User: Which surface does this nanobody cover on its target, the Complex 1 LYR protein domain-containing protein from Auriculariopsis ampla?

Target sequence: MPPMSGLQREVSALYRRALRMAARKDPAKRADWSTFVRYTFRTRAESVGPRDVGAIEYLMRQGRKQLELYEEESVRNCSVTSEMRAWDDAQRRRSPKDPQR

Starting nanobody: QVQLVETGGGLVQAGGSLRLSCAASGRTFGIDSMAWFRQAPGTEREFVALIINRHVEAYADSVKGRFVISRDNDKNMAYLQMNSLKSEDTAIYYCGAGRAEGIFGVGSQEDFDYWGQGTQVTVSS

This is the structural model for those sequences.
Amino acid sequence: MPPMSGLQREVSALYRRALRMAARKDPAKRADWSTFVRYTFRTRAESVGPRDVGAIEYLMRQGRKQLELYEEESVRNCSVTSEMRAWDDAQRRRSPKDPQR
Amino acid sequence: QVQLVETGGGLVQAGGSLRLSCAASGRTFGIDSMAWFRQAPGTEREFVALIINRHVEAYADSVKGRFVISRDNDKNMAYLQMNSLKSEDTAIYYCGAGRAEGIFGVGSQEDFDYWGQGTQVTVSS
Repeated sequence: MPPMSGLQREVSALYRRALRMAARKDPAKRADWSTFVRYTFRTRAESVGPRDVGAIEYLMRQGRKQLELYEEESVRNCSVTSEMRAWDDAQRRRSPKDPQR
Repeated sequence: QVQLVETGGGLVQAGGSLRLSCAASGRTFGIDSMAWFRQAPGTEREFVALIINRHVEAYADSVKGRFVISRDNDKNMAYLQMNSLKSEDTAIYYCGAGRAEGIFGVGSQEDFDYWGQGTQVTVSS
């Protein structure tokens, strides 16, 4: 198992790769794809303890496989629920100049 | 166990439309991905459409723009809206179901744990 700092870098790299996948989709669908990526990463991160290396590594392996699948040309559409969009809108309104926490 | 039942097949003229339904029952907890495959006589079973992780859709090139897969999570139902039907679409259509974690390729029928018995779609020219 890699150390925790190495694992955290791998998670960040996978997240950036997923956002790049979303950015390469049809412009009309990019917003839904980006919301799906942000929501999925947040909810999976919340599902495991921050020091549970085994669970984190399992989710990383599954996430890499799913991302490879989503990068296939035949995978073009993604739809999100109103709940996911509302969550995403709330997250994106927060900024350094607006500490509404 | 999970049981899948397809409905909505039948005979239709070229250019017409049909809507297939797939109802899942039984121990459906964790089932978040559903697919449609089809098989014409003398051919291998062919991928048609897939909804992965409840949100992500994929389509075979031969049906892109004509077919739309959708899912009703509250009813454990998947649908295939088939428009602009061609004689080449004549086949038995099968619904498959599984978990996203077990899907390793868009067209990989072996990745799905459960299958229905199929429904015949016949497009007359």

Model: It covers a helical patch that includes target W33, F36, K65, L69 and Y70, along with the loop and strand from E72 to S79. The binder's CDR2 runs beside that strand and reaches onto the aromatic residues, while CDR3 lies over target K65, L69 and E72. All structures and binding outcomes here are computational estimates, with no measurement behind them. Residues are numbered sequentially along each chain, not by an antibody scheme.

User: The first round is N53K in the binder's CDR2. What happens?

Model: N53 starts out hydrogen-bonded to target Y70. With lysine, computed binding goes down. K53 finds no lasting partner, and binder I52 loses its contact with Y70. Lysine is probably too long to place its polar end where the short amide sits.

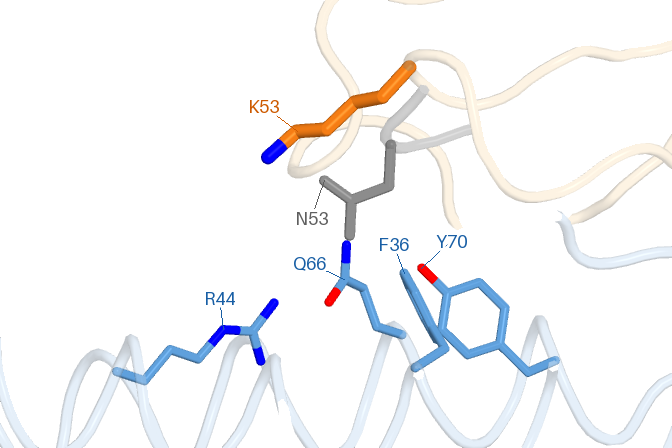
N53K, with the old side chain in gray, the new one in orange, and target F36, R44, Q66 and Y70 in blue. Throughout, dashed lines are the polar contacts of just the one model drawn; the description keeps to bonds found in a majority of the models.

User: What about I52Y, next door?

Model: I52 rests against target L69 and Y70. Computed binding goes down sharply. Tyrosine keeps both contacts and adds packing and a hydrogen bond with target Q66, but binder E57 loses its backbone bond to target R76. Fitting the larger ring may pull CDR2 away from the strand.

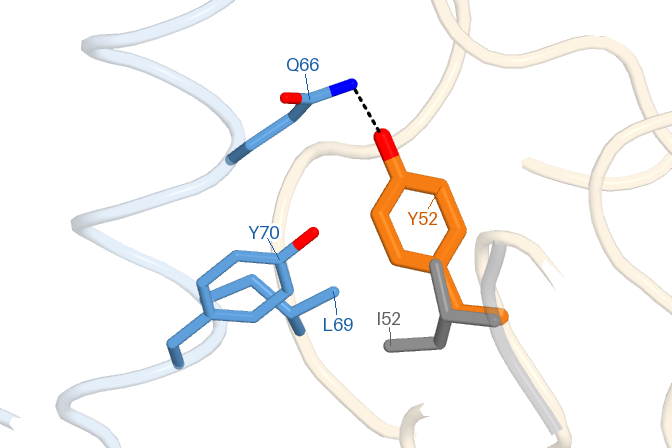
I52Y beside target Q66, L69 and Y70.

User: And I52S at the same position?

Model: This puts a small polar group in place of the isoleucine on target L69 and Y70. It brings a large drop in computed binding, and no reliable pose emerges. Taken with tyrosine, that suggests a need for a medium-sized hydrophobic side chain.

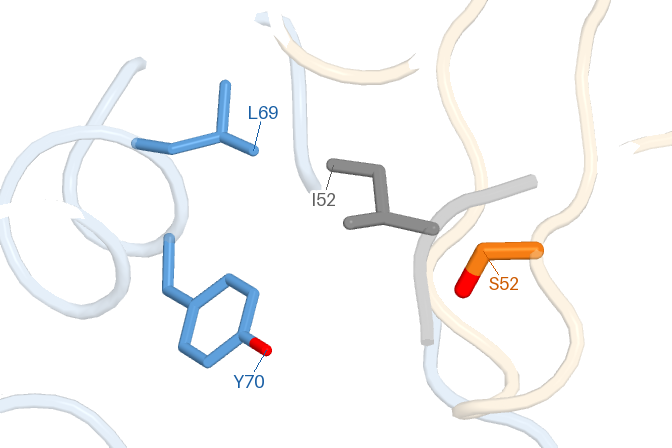
I52S with target L69 and Y70.

User: How does E101N fare, in CDR3?

Model: E101 only grazes target Q62 and Q66. Computed binding falls steeply. Asparagine just brushes Q62, while binder E57 loses its backbone bond to target R76 and a hydrogen bond to N77. The lost negative charge may matter, but such faint local contacts don't explain a drop this large.

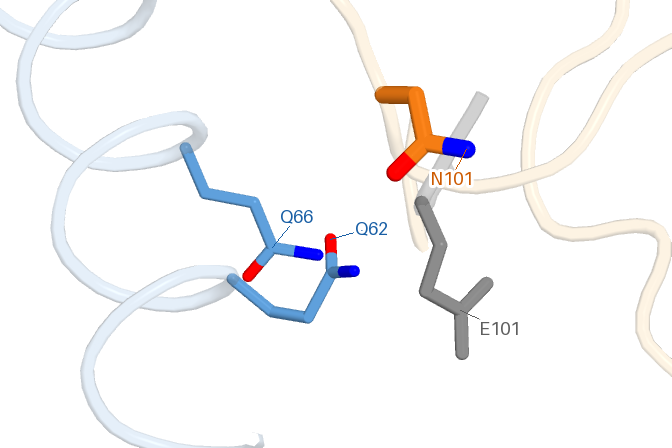
E101N near target Q62 and Q66.

User: What does V106N do?

Model: V106, in CDR3, sits against target L69 and E72. The substitution sends computed binding far down, and the nanobody can't be placed with confidence. A polar amide is probably a poor partner for the leucine, which cannot replace the hydrogen bonds an amide makes with water.

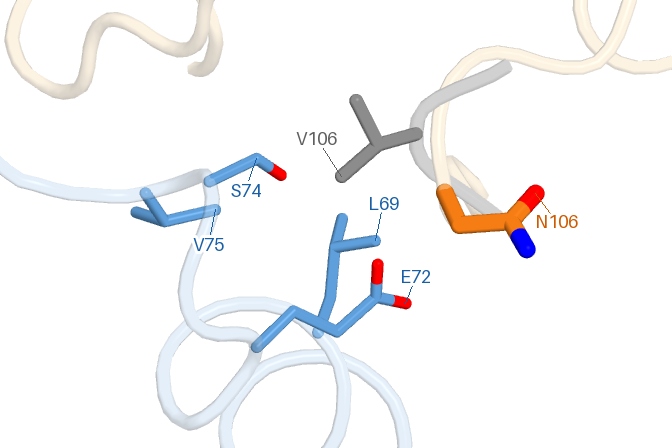
V106N laid onto the earlier design's pose, with target L69, E72, S74 and V75.

User: And V106I?

Model: This adds one carbon to the valine touching target L69 and E72. Computed binding goes up, and the V106I variant becomes the working design. Isoleucine keeps both contacts and also reaches target V75, although binder I52 no longer packs against L69. The extra carbon likely fills hydrophobic space while preserving valine's branch next to the backbone.

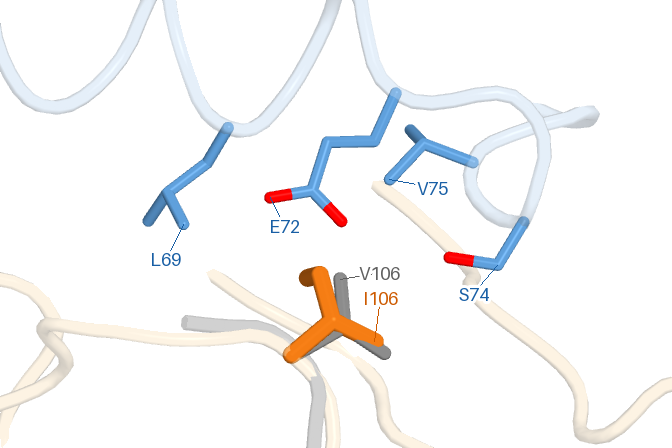
V106I among target L69, E72, S74 and V75.

User: On that background, what comes of G105P?

Model: G105, in CDR3, has only a glancing contact with target L69. Computed binding goes down a long way. Proline skims target E72 instead, binder F104 comes off target K65, and two backbone bonds disappear: binder E57 to target R76 and binder Y59 to target S74. Proline's ring restricts the backbone, which may reshape CDR3 and shift the whole nanobody.

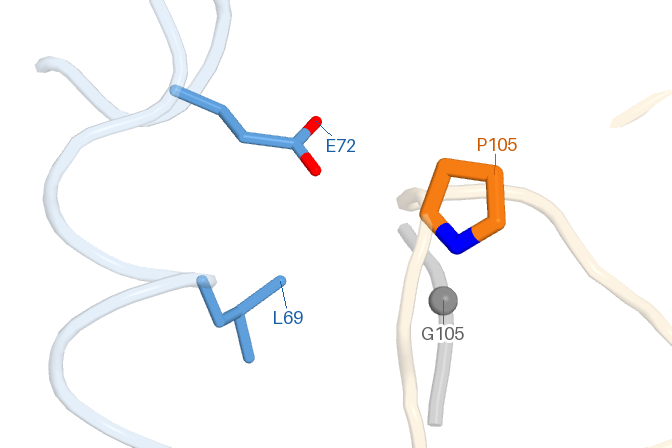
G105P with target L69 and E72.

User: Back in CDR2, what about E57Q?

Model: E57 pairs its backbone with target R76 and N77, and also packs against N77 and makes a further hydrogen bond to it. Computed binding drops heavily. Glutamine retains only the backbone bond and packing with N77. Binder Y59, K64 and I106 also lose their respective contacts with target S74, R76 and E72. Since glutamine is about the same size, the carboxylate itself seems to help hold this segment in place.

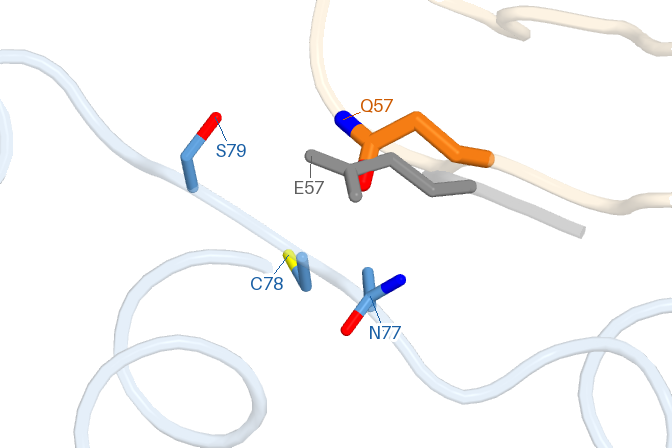
E57Q alongside target N77, C78 and S79.

User: How does I106L compare with the working design?

Model: I106 contacts target L69, E72 and V75. With leucine, computed binding goes down sharply, leaving no trustworthy pose. Leucine is the same size but branches one carbon farther out, so the site appears to select for the shape of valine and isoleucine as well as their hydrophobicity.

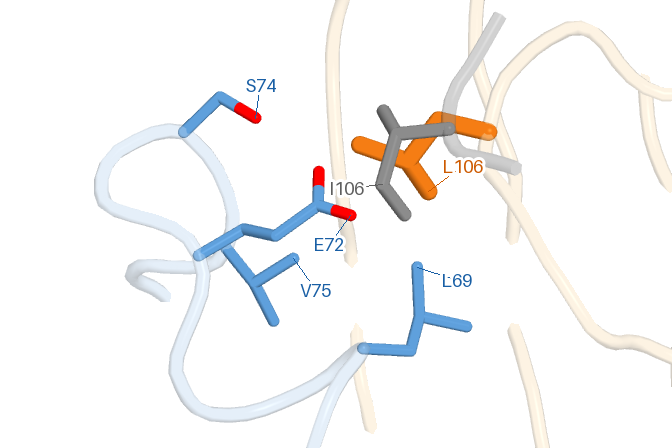
I106L with target L69, E72, S74 and V75.

User: What is the effect of F104P?

Model: The ring of F104, in CDR3, lies against target K65. Computed binding falls by a wide margin. Proline hardly reaches target L69. Binder I103 gains contacts with target K65 and Q66, and binder N53 with F36, but binder I52, Y59 and E101 lose their hold on target Y70, S74 and Q62, respectively. The missing ring, the stiffer backbone or both could cause this rearrangement.

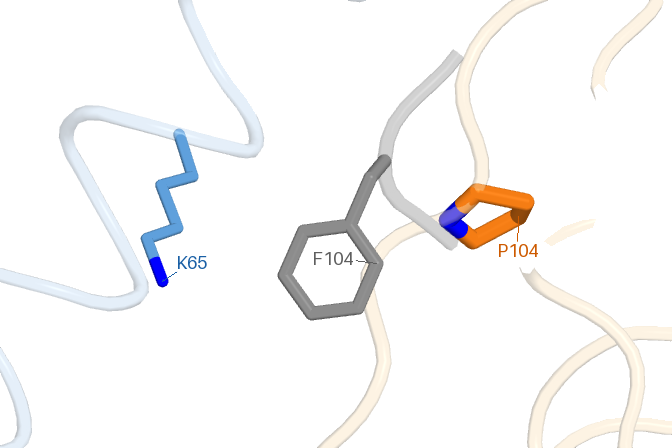
F104P next to target K65.

User: And the substitution Y59W?

Model: Y59, in CDR2, bonds backbone to backbone with target S74. Computed binding goes down. Tryptophan keeps that bond and adds packing against target R76 and N77, so the contacts don't account for the loss. Touching more of the target does not by itself improve a prediction.

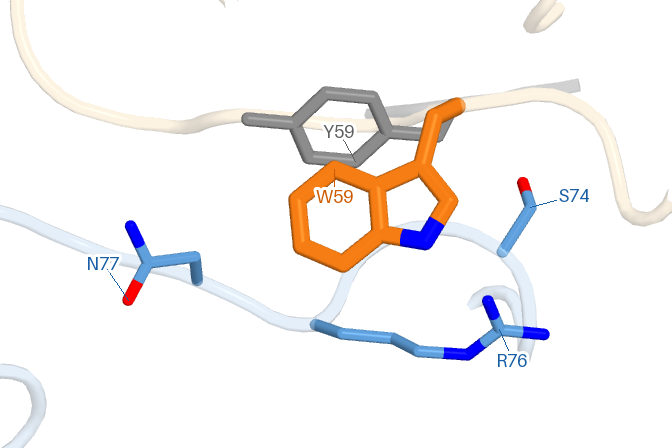
Y59W beside target S74, R76 and N77.

User: What happens with A58S?

Model: The methyl group of A58, in CDR2, meets target V75. Serine lowers computed binding. It trades that packing for a hydrogen bond to the backbone of target S74. Binder D32, I52 and N53 gain contacts with target Q66, L69 and F36, respectively, but binder E57 loses bonds to R76 and N77, and binder Y59 its bond to S74. The hydroxyl may compete with the backbone pairing around it.

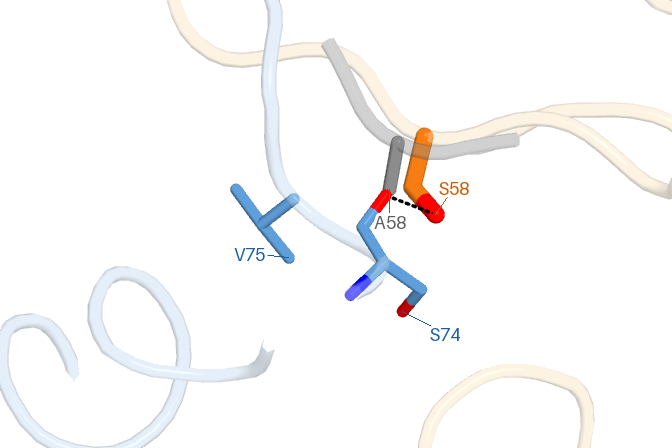
A58S with target S74 and V75.

User: How does the round with E57L turn out?

Model: It replaces the glutamate bonded to target R76 and N77 with a hydrocarbon side chain. Computed binding goes far down, and the modelled complex is too uncertain to read contacts from. As with glutamine, losing the carboxylate is the likely cause.

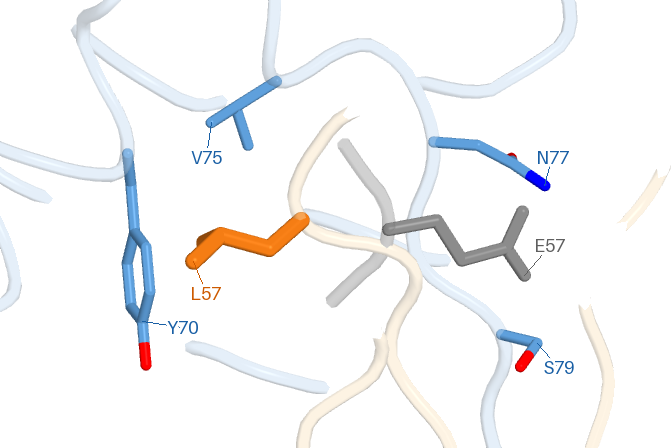
E57L laid onto the earlier design's pose, with target Y70, V75, N77 and S79.

User: What about G105K?

Model: The glycine in CDR3 only brushes target L69. Computed binding goes up, so G105K joins V106I in the working design. Lysine touches L69 just as lightly, and its contacts leave the gain unexplained. It might favor a useful loop shape without the restriction that proline imposes.

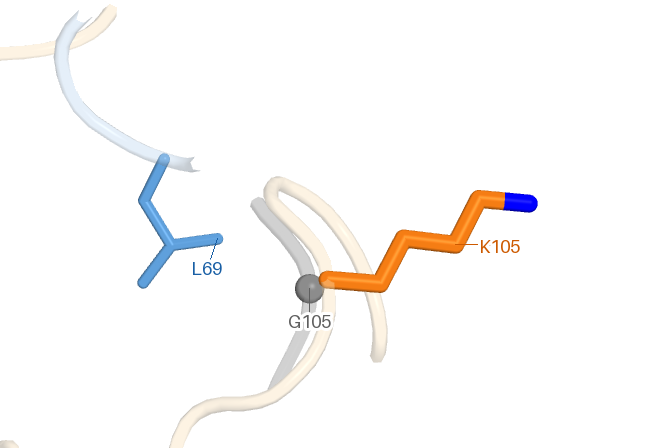
G105K near target L69.

User: With both carried forward, what does A58D do?

Model: A58 still rests on target V75. There is a steep fall in computed binding, with no dependable pose. Aspartate would put a charge against a hydrophobic side chain, and together with serine it suggests that this spot suits something small and nonpolar.

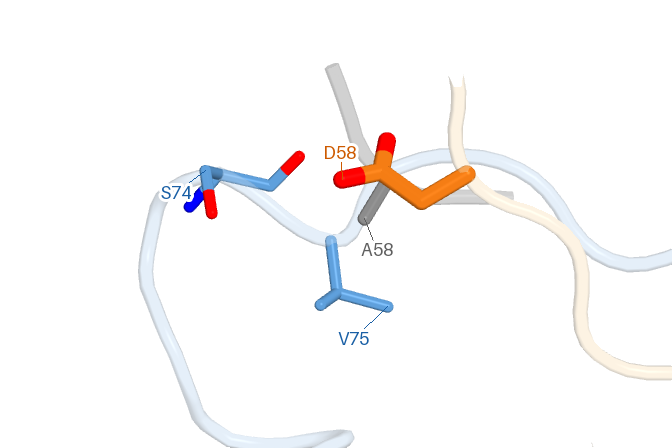
A58D beside target S74 and V75.

User: And I103T, in CDR3?

Model: I103 leans on target L69. Computed binding goes down greatly. Threonine makes no consistent contact with the target. Binder N53 gains packing on target F36 but loses a hydrogen bond it has with Q66 in the working design, and the backbone bonds to target R76 and S74 go too. Threonine is branched like isoleucine, but is probably too short and polar to cover L69.

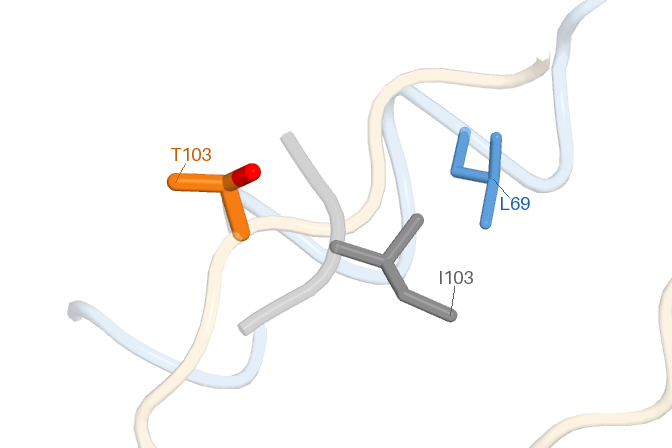
I103T with target L69.

User: What comes of E101I?

Model: In the working design, E101 packs against target Q62 and its backbone hydrogen-bonds to target K65. Computed binding goes down. Isoleucine preserves both interactions, and binder E57 gains a hydrogen bond to target S79, so the contacts offer no clear cause. Both asparagine and isoleucine remove a negative charge, which may be useful near K65.

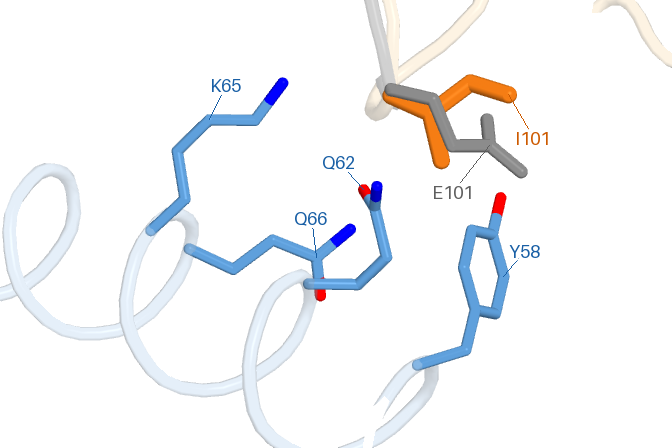
E101I among target Y58, Q62, K65 and Q66.

User: Which design is best overall?

Model: V106I/G105K, which has higher computed binding than the starting nanobody and a confidently predicted interface.

Final sequence: QVQLVETGGGLVQAGGSLRLSCAASGRTFGIDSMAWFRQAPGTEREFVALIINRHVEAYADSVKGRFVISRDNDKNMAYLQMNSLKSEDTAIYYCGAGRAEGIFKIGSQEDFDYWGQGTQVTVSS

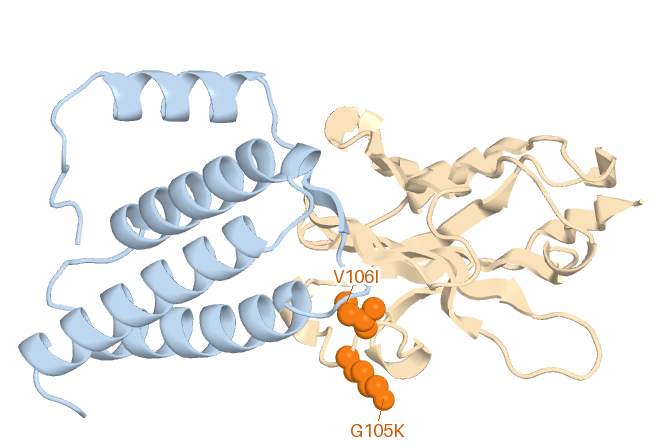
The whole final complex, with the target pale blue, the binder pale orange and the side chains from V106I/G105K as orange spheres.

User: What does this target want from a binder?

Model: The predictions favor a CDR2 whose backbone pairs with the target's loop and strand: binder H55 with S79, E57 with R76 and N77, and Y59 with S74. Many substitutions that lower computed binding disturb this pairing, even from CDR3. Among the side chains tried, the preferences are glutamate at binder position 57, a small nonpolar alanine at 58, a medium hydrophobic isoleucine at 52 and a short amide at 53 for target Y70. Binder H55 and V56 cover the patch around target F36, though no round tests them.

In CDR3, the predictions favor hydrophobic cover for target L69, with isoleucine at binder positions 103 and 106, the latter also reaching target V75. They prefer binder F104 against target K65, glutamate at 101 and, for unclear reasons, lysine at 105.

They disfavor proline at binder positions 104 and 105, polar replacements at 52, 58, 103 and 106, and loss of the acid at 57 or 101. Extra bulk at 52, 53 or 59 also lowers computed binding, as does moving the branch point at 106.